# Substitutions in a minibinder against 7-methyl-GTP pyrophosphatase

The target was 7-methyl-GTP pyrophosphatase, a nucleotide-hydrolyzing enzyme from Gammaproteobacteria. Its binding site combined a helical surface with neighboring loops, offering nonpolar side chains bordered by arginines.

Target sequence: MASKIVLATQSPYKRQLLSRLVGDFVTDPSGIDESPLAGEKPREQAARLAEAKAREVATRHAGTWIVGADQLAELDGRAVGKQPTAERAHAMLMSLSHRALSFHTAVCVLDPAGNAHAHSDLTVARFRPLDRALVERYLALDEPYDCTAAFRAEGAGPLLLEALETADPTAIVGLPLIWLASVLPLD

Starting binder sequence: SRLARVRRLHEQLTADYKEMAERGEISDAQYDAILSKLANMLFDLDVVEEDPLSEANKDELYAAILELIDEAEAIAPPPIPPHEKLARLAQ

Predicted starting complex, target first:
């Protein structure tokens, strides 16, 4: 029997990413409180939540590999979330003009013995100077209302960027596949 | 509350600058720069509301928010000075 892997999320982006490495896995979303702790930085929060999600799901899946993950964007030390309306998305993108947005993508793999293997990726999106016309053009192309910071690097996001600094281009999408390939029982 | 007053100020300034842009009183470049400042103010207010911050950290963030207002005013002054609007809202 192949090793059983459980992905601790319902995210379609993370499901699609993991399917590039493994042919068969189960999804089982965690139900944890994702609120930040007092004084917690986004990187620390993402790392904590990735492990917490994996551990909560592991209570239902004895003897399996559990993948927990969390991604947070950060602007000047502060968390940045999804912007579900056109007005909020427009405002978010205008605020990013000539700035750097950091994406922290954390993952925690619990092996069948309960040992934790963790990783945190940093990807930096450096924005060019933005004006209303460029932002409106971008919003019409990507309609990024379910995306962190109203931004999709995989879509038309390059219209807005000067640079994308990354060691693993899959991390910004939702999972750092380069690292995951080194840890998961790939048969 | 301080949060409610500053959110109301943000709403009023957003409306003022939109009207000024519509009347041609500021250039497109000025309006774009002002919108960036107002957007940063909005998201800093979200941090104040959502994150568990000490009062000292909140004070620091509000100071940064007020600096954004000063920067917008320096680009183009609205009809009523923003600090005067804020004082009126304290009632």
């Amino acid at each position: 029997m192949a090793s059983k892997i459980v992905l601790a999320t319902q995210s379609p982006y993370k499901r699609q990413l993991l399917s590039r490495l493994v042919g068969d896995f189960v999804t089982d979303p965690s139900g944890i409180d994702e609120s930040p702790l007092a004084g917690e930085k986004p990187r620390e929060q993402a790392a904590r939540l990735a492990e917490a999600k994996a551990r909560e799901v592991a209570t239902r899946h004895a003897g399996t590999w559990i993948v927990g993950a969390d991604q947070l964007a950060e602007l000047d030390g502060r968390a940045v979330g999804k912007q579900p309306t056109a007005e909020r998305a427009h405002a978010m993108l205008m605020s990013l003009s000539h700035r750097a947005l950091s994406f922290h993508t954390a993952v925690c793999v619990l092996d069948p013995a309960g040992n934790a293997h963790a990783h945190s990726d940093l990807t930096v999106a450096r924005f060019r100077p933005l004006d209303r016309a460029l932002v409106e053009r971008y919003l019409a192309l990507d309609e990024p209302y379910d995306c962190t910071a109203a931004f999709r690097a995989e879509g038309a996001g390059p219209l807005l960027l000067e640079a994308l600094e990354t060691a693993d281009p899959t991390a910004i999408v939702g999972l750092p596949l380069i690292w995951l390939a080194s840890v998961l029982p790939l048969d | 509350s301080r949060l409610a007053r500053v959110r109301r100020l943000h709403e009023q300034l957003t409306a003022d600058y939109k009207e000024m842009a519509e009347r041609g009183e500021i250039s497109d470049a000025q309006y774009d720069a002002i919108l960036s400042k107002l957007a940063n103010m909005l998201f800093d207010l979200d941090v104040v509301e959502e994150d568990p911050l000490s009062e000292a950290n909140k004070d620091e963030l509000y100071a940064a928010i007020l600096e954004l207002i000063d920067e917008a005013e320096a680009i183009a002054p609205p009809p009523i000075p923003p600090h005067e609007k804020l004082a009126r809202l304290a009632q």

Every structure and binding outcome described here was computed, and none was measured.

The 91-residue binder met the target mainly through helix 2. Binder D28, Y31, D32 and L35 gathered around target R132, while binder F43 lay against target A91 and M92, and binder D46 paired with target R88. Each mutant was made from the best design so far, called the incumbent, and compared with it.

## N40Q

Binder N40, on helix 2, hydrogen-bonded to target R99. Against the incumbent, N40Q likely won on binding by a wide margin and was carried forward. Glutamine rested against target S95 and R99, and binder D32 gained a hydrogen bond to the backbone of target R132. The extra methylene may have let the helix settle more favorably.

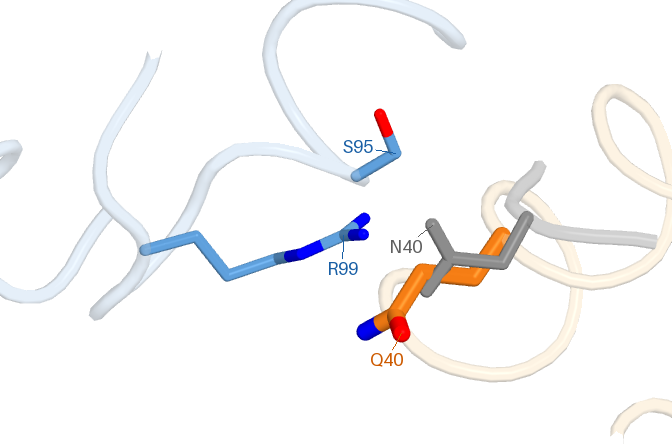
N40Q, with the old side chain in gray, the new one in orange, and target S95 and R99 in blue. Throughout, dashed lines are the polar contacts of just the one model drawn; the discussion ignores those that don't recur across predictions.

## D51Q

Binder D51, in a loop, had no steady target contact. Faced with D51Q, the incumbent was predicted to remain the better binder. Glutamine hydrogen-bonded to the backbone of target A79, while binder F43 traded target Q83, R88 and A91 for L75, R78 and V80. The added bond was apparently not enough in this background.

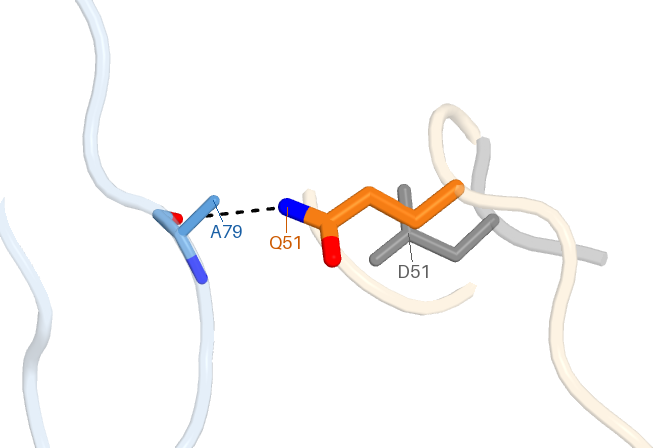
D51Q beside target A79.

## F43S

Binder F43, on helix 2, nestled among target Q83, R88, A91 and M92. F43S sharply decreased predicted affinity. No reliable bound arrangement emerged, probably because small, polar serine could not replace the ring's broad nonpolar surface.

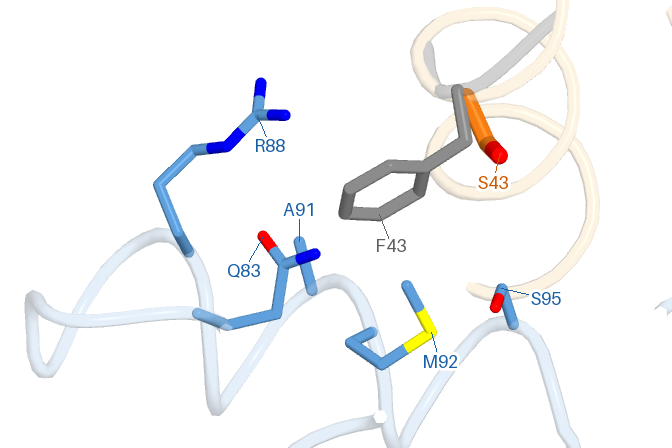
F43S overlaid on the incumbent's pose, with target Q83, R88, A91, M92 and S95.

## A39F, F43Y and D46L

Binder A39 touched target A91 and S95, next to the F43 patch and the D46 salt bridge to target R88. I judged A39F, F43Y and D46L together a heavy loser for predicted binding. F39 reached target H90 and M94, Y43 hydrogen-bonded to target Q83, and L46 leaned on target E87 and R88. The binder shifted, and its D28 and Y31 lost target R132. Added bulk or the missing charge may have displaced the helix.

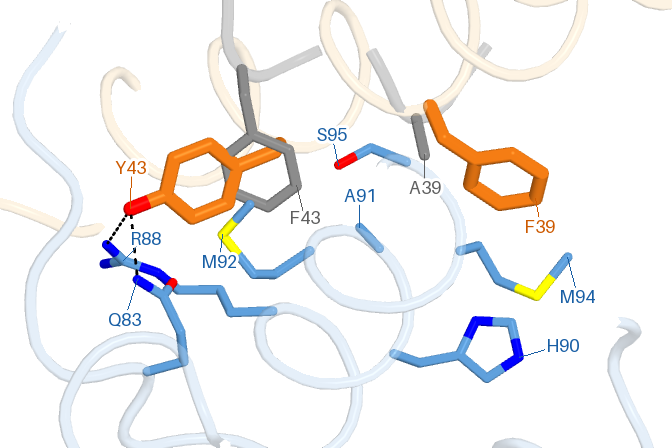
F43Y and A39F among target Q83, R88, H90, A91, M92, M94 and S95.

## D28N, D32L and F43M

Binder D28 and D32 formed salt bridges with target R132, and F43 covered the nonpolar patch. After D28N, D32L and F43M, the modelled interface was far less stable. The binder could not be placed with confidence. Losing the carboxylates or exchanging a rigid ring for a flexible chain could each have contributed.

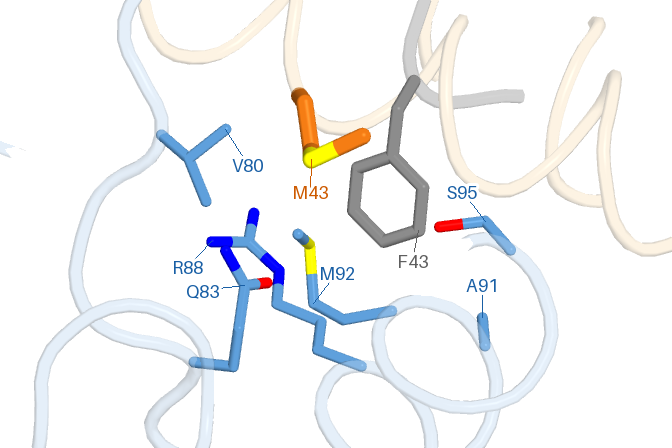
F43M with target V80, Q83, R88, A91, M92 and S95.

## D32E and F43W

Binder D32 engaged both the side chain and backbone of target R132, while F43 lay against target M92. Benchmarked against the incumbent, the mutant with D32E and F43W ranked far lower for predicted binding. Its placement was uncertain. Charge and aromatic character were preserved, so larger size was a plausible problem at either position.

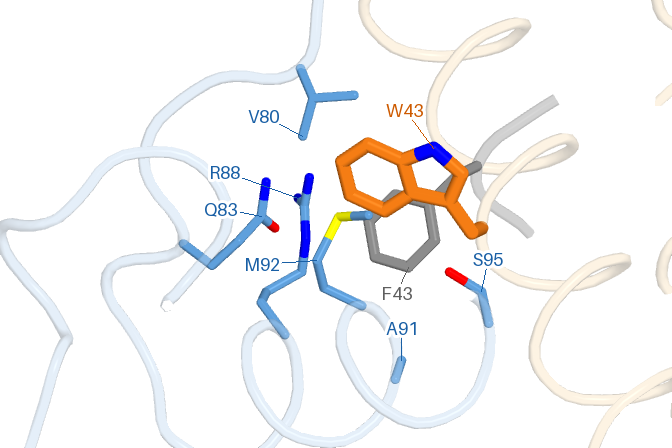
F43W with target V80, Q83, R88, A91, M92 and S95.

## A39E and D46G

Binder A39 faced target A91 and S95, and D46 paired with target R88. A39E with D46G likely lost badly on predicted binding. No convincing complex formed. Glutamate may have put a charge into a tight space, while glycine removed the acidic partner of target R88.

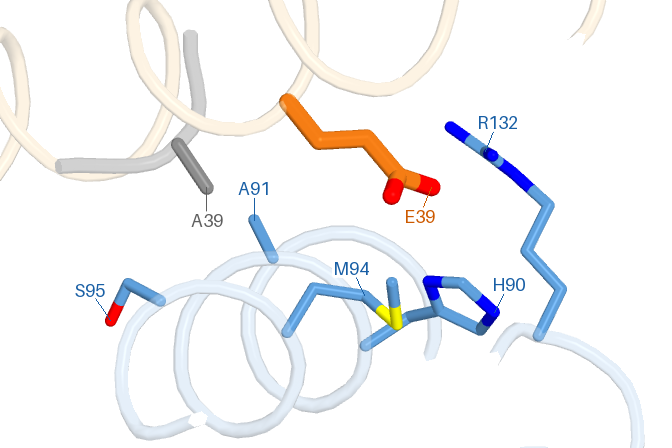
A39E near target H90, A91, M94, S95 and R132.

## D32W and S36Y

Binder D32 held target R132, and S36 hydrogen-bonded to the backbone of target M94. Set against D32W with S36Y, the incumbent was expected to be much the better binder. The mutant found no dependable position, suggesting that large rings could not stand in for short polar groups at one or both sites.

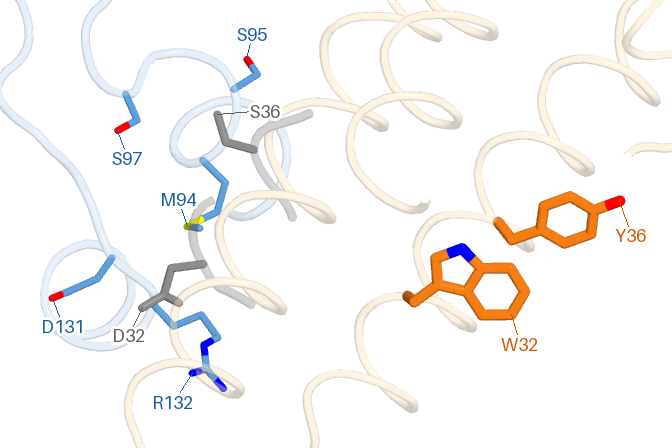
D32W and S36Y overlaid on the incumbent's pose, with target M94, S95, S97, D131 and R132.

## D32E, D46G and L61Y

Binder D32 and D46 paired with target R132 and R88, respectively, and L61, on helix 3, grazed target R78. Together, D32E, D46G and L61Y greatly decreased computed affinity. The binding geometry was unresolved. Disturbing salt bridges at both ends of helix 2 was a possible cause, although the tyrosine could also have mattered.

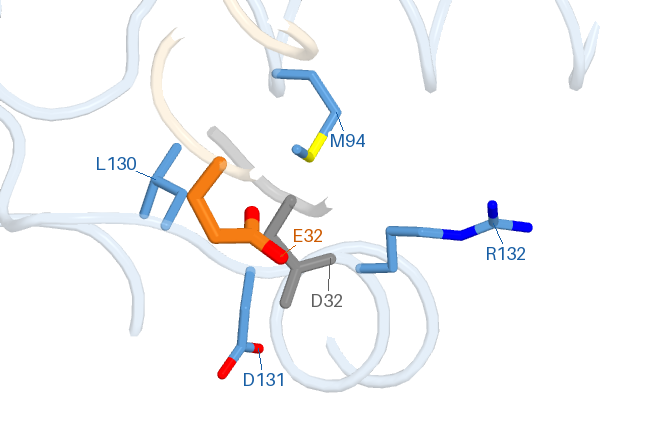
D32E near target M94, L130, D131 and R132.

## D44Y

Binder D44, on helix 2, made no lasting target contact. I called D44Y a loser for predicted binding. Tyrosine lay against target D76 and hydrogen-bonded to it, binder Q40 bonded to target R99, and binder F43 left target Q83, R88 and A91 for L75 and V80. These contacts did not clearly explain the loss.

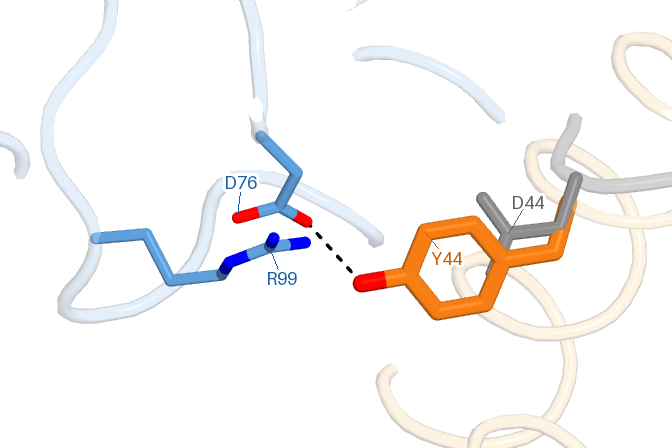
D44Y with target D76 and R99.

## Q40N and F43Y

Binder Q40 rested on target S95 and R99, and F43 occupied the patch around target A91. After Q40N and F43Y, the computed interface was much less stable. N40 only brushed those partners, Y43 hydrogen-bonded to the backbone of target L75, and binder D51 paired with target R78. Undoing N40Q probably cost a good deal, leaving the tyrosine's share unclear.

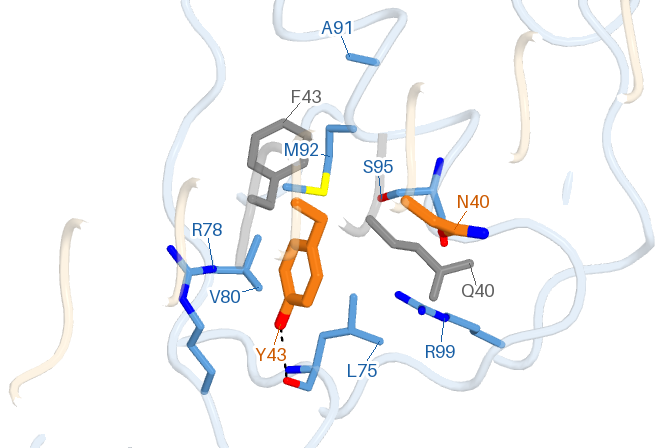
F43Y and Q40N with target L75, R78, V80, A91, M92, S95 and R99.

## D44Y, D51Q and N57E

Binder D44, D51 and N57, the last on helix 3, all lacked steady target contacts. The mutant combining D44Y, D51Q and N57E ranked higher for predicted binding and became the incumbent. Y44 hydrogen-bonded to target D76, Q51 bonded to the backbone of target A79, and E57 formed a salt bridge with target R78. Binder F43 moved its contacts toward target L75 and R78.

Because D44Y and D51Q had each lost alone, the gain presumably came from N57E or from cooperation among the substitutions.

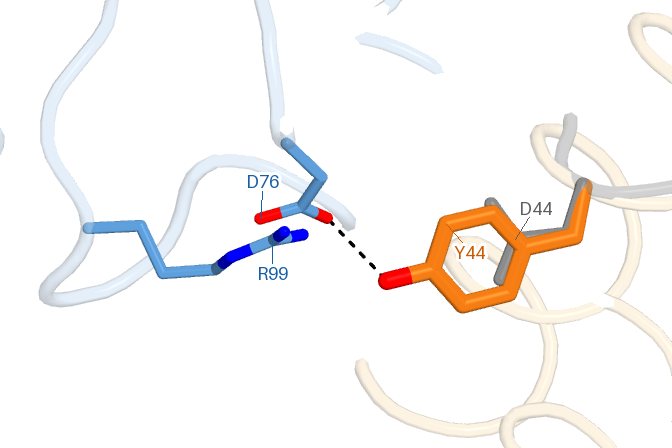
D44Y in the combined mutant, with target D76 and R99.

## D28Y and S36L

Binder D28 paired with target R132, and S36 bonded to the backbone of target M94. Against the new incumbent, D28Y with S36L likely lost heavily on modelled binding. No trustworthy pose emerged. Tyrosine lacks aspartate's charge and leucine lacks serine's hydroxyl, so either missing interaction could have been responsible.

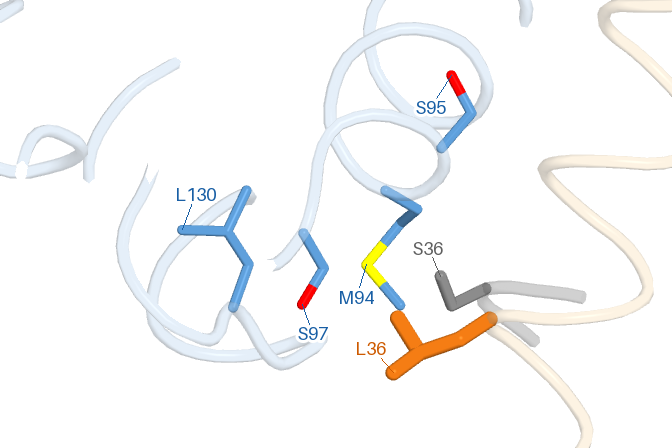
S36L near target M94, S95, S97 and L130.

## L35W and F43I

Binder L35 touched target R132, and F43 now sat among target L75, R78, V80 and M92. Compared with L35W plus F43I, the incumbent was predicted to bind far better. W35 contacted target M94 and hydrogen-bonded to target H90, but I43 kept only target M92. Binder D32 lost its backbone bond and E57 its salt bridge. The smaller, branched isoleucine may have underfilled the patch, or tryptophan may have crowded its neighbors.

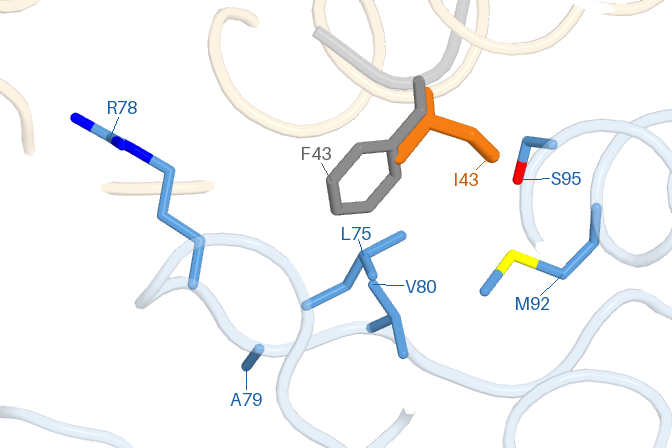
F43I with target L75, R78, A79, V80, M92 and S95.

## Y31Q and Y44K

Binder Y31 leaned on target R132, and Y44 bonded to target D76. After Y31Q and Y44K, the modelled interface was about as stable as before, and the incumbent stayed. Q31 hydrogen-bonded to target R132, and K44 formed a salt bridge with target D76. Each kept its partner through different chemistry, which may explain the tie.

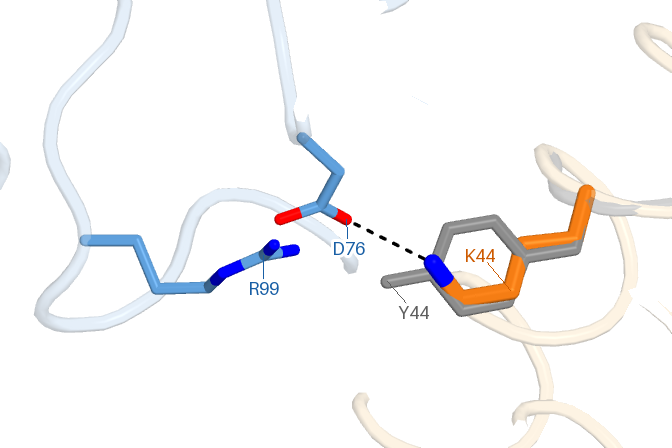
Y44K with target D76 and R99.

## A39G and V47S

On helix 2, binder A39 contacted target A91, M94 and S95, and V47 contacted target R78. I rated A39G with V47S a winner for predicted binding, and both were carried forward. The new residues only skimmed the target, and binder E57 lost its salt bridge. However, binder D32 and L35 gained contact with target M94, and L42 with target R88. Trimming one or both side chains may have let the helix sit closer.

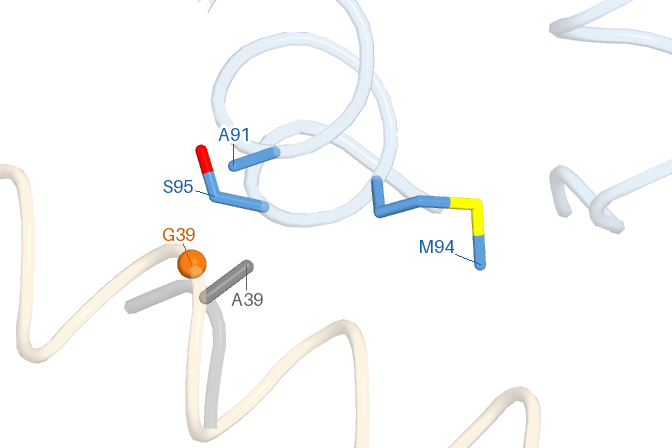
A39G near target A91, M94 and S95.

## L35V, F43S and L61I

Binder L35 touched target M94 and R132, F43 filled the patch around target V80, and L61 met target R78. The mutant with L35V, F43S and L61I ranked lower for predicted binding. V35 kept only target M94, S43 scarcely reached target L75 and M92, and I61 retained target R78. Reduced nonpolar contact was the likely cost.

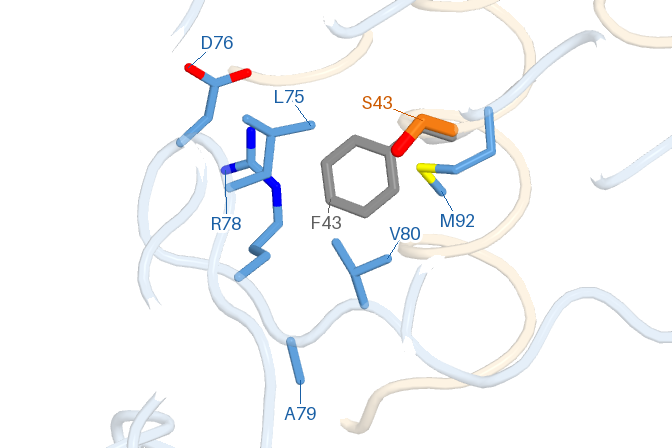
F43S with target L75, D76, R78, A79, V80 and M92.

## What the predictions favored

The best design carried A39G, N40Q, D44Y, V47S, D51Q and N57E. It ranked far above the start for predicted binding, with a confidently modelled interface.

Final sequence: SRLARVRRLHEQLTADYKEMAERGEISDAQYDAILSKLGQMLFYLDSVEEQPLSEAEKDELYAAILELIDEAEAIAPPPIPPHEKLARLAQ

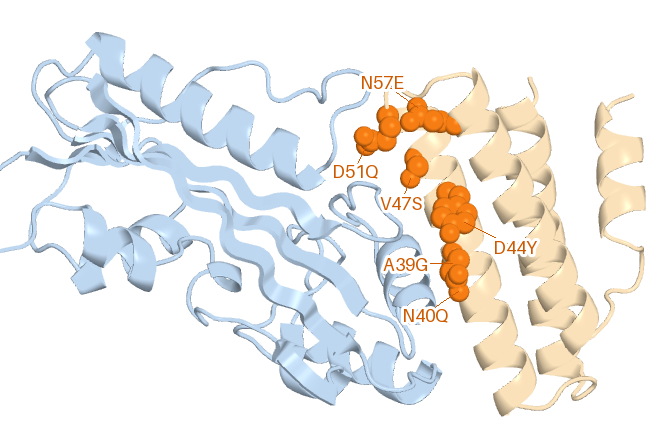
The final complex, with the target in pale blue, the binder in pale orange, and side chains that differ from the start as orange spheres.

The predictions favored a binder helix with acidic residues at both ends: D28 and D32 for target R132, and D46 for target R88. Between them, they favored a small hydrogen-bonding residue at binder position 36, leucine at 35, very little bulk at 39, glutamine over asparagine at 40, and phenylalanine at 43 against target L75, R78, V80 and M92. Of these preferences, only those at 40 and 43 had support from single substitutions.

Binder positions 31 and 44 appeared more tolerant, jointly accepting polar replacements that kept their target partners. Tyrosine at 44 and glutamine at 51 were favored only when combined with glutamate at 57, and serine at 47 was favored alongside glycine at 39.

The predictions disfavored mutants that replaced binder F43, removed the anchoring acids, or enlarged positions 32, 35, 36 or 39. A new hydrogen bond did not guarantee better predicted binding, which seemed to depend on how the whole helix fitted the site.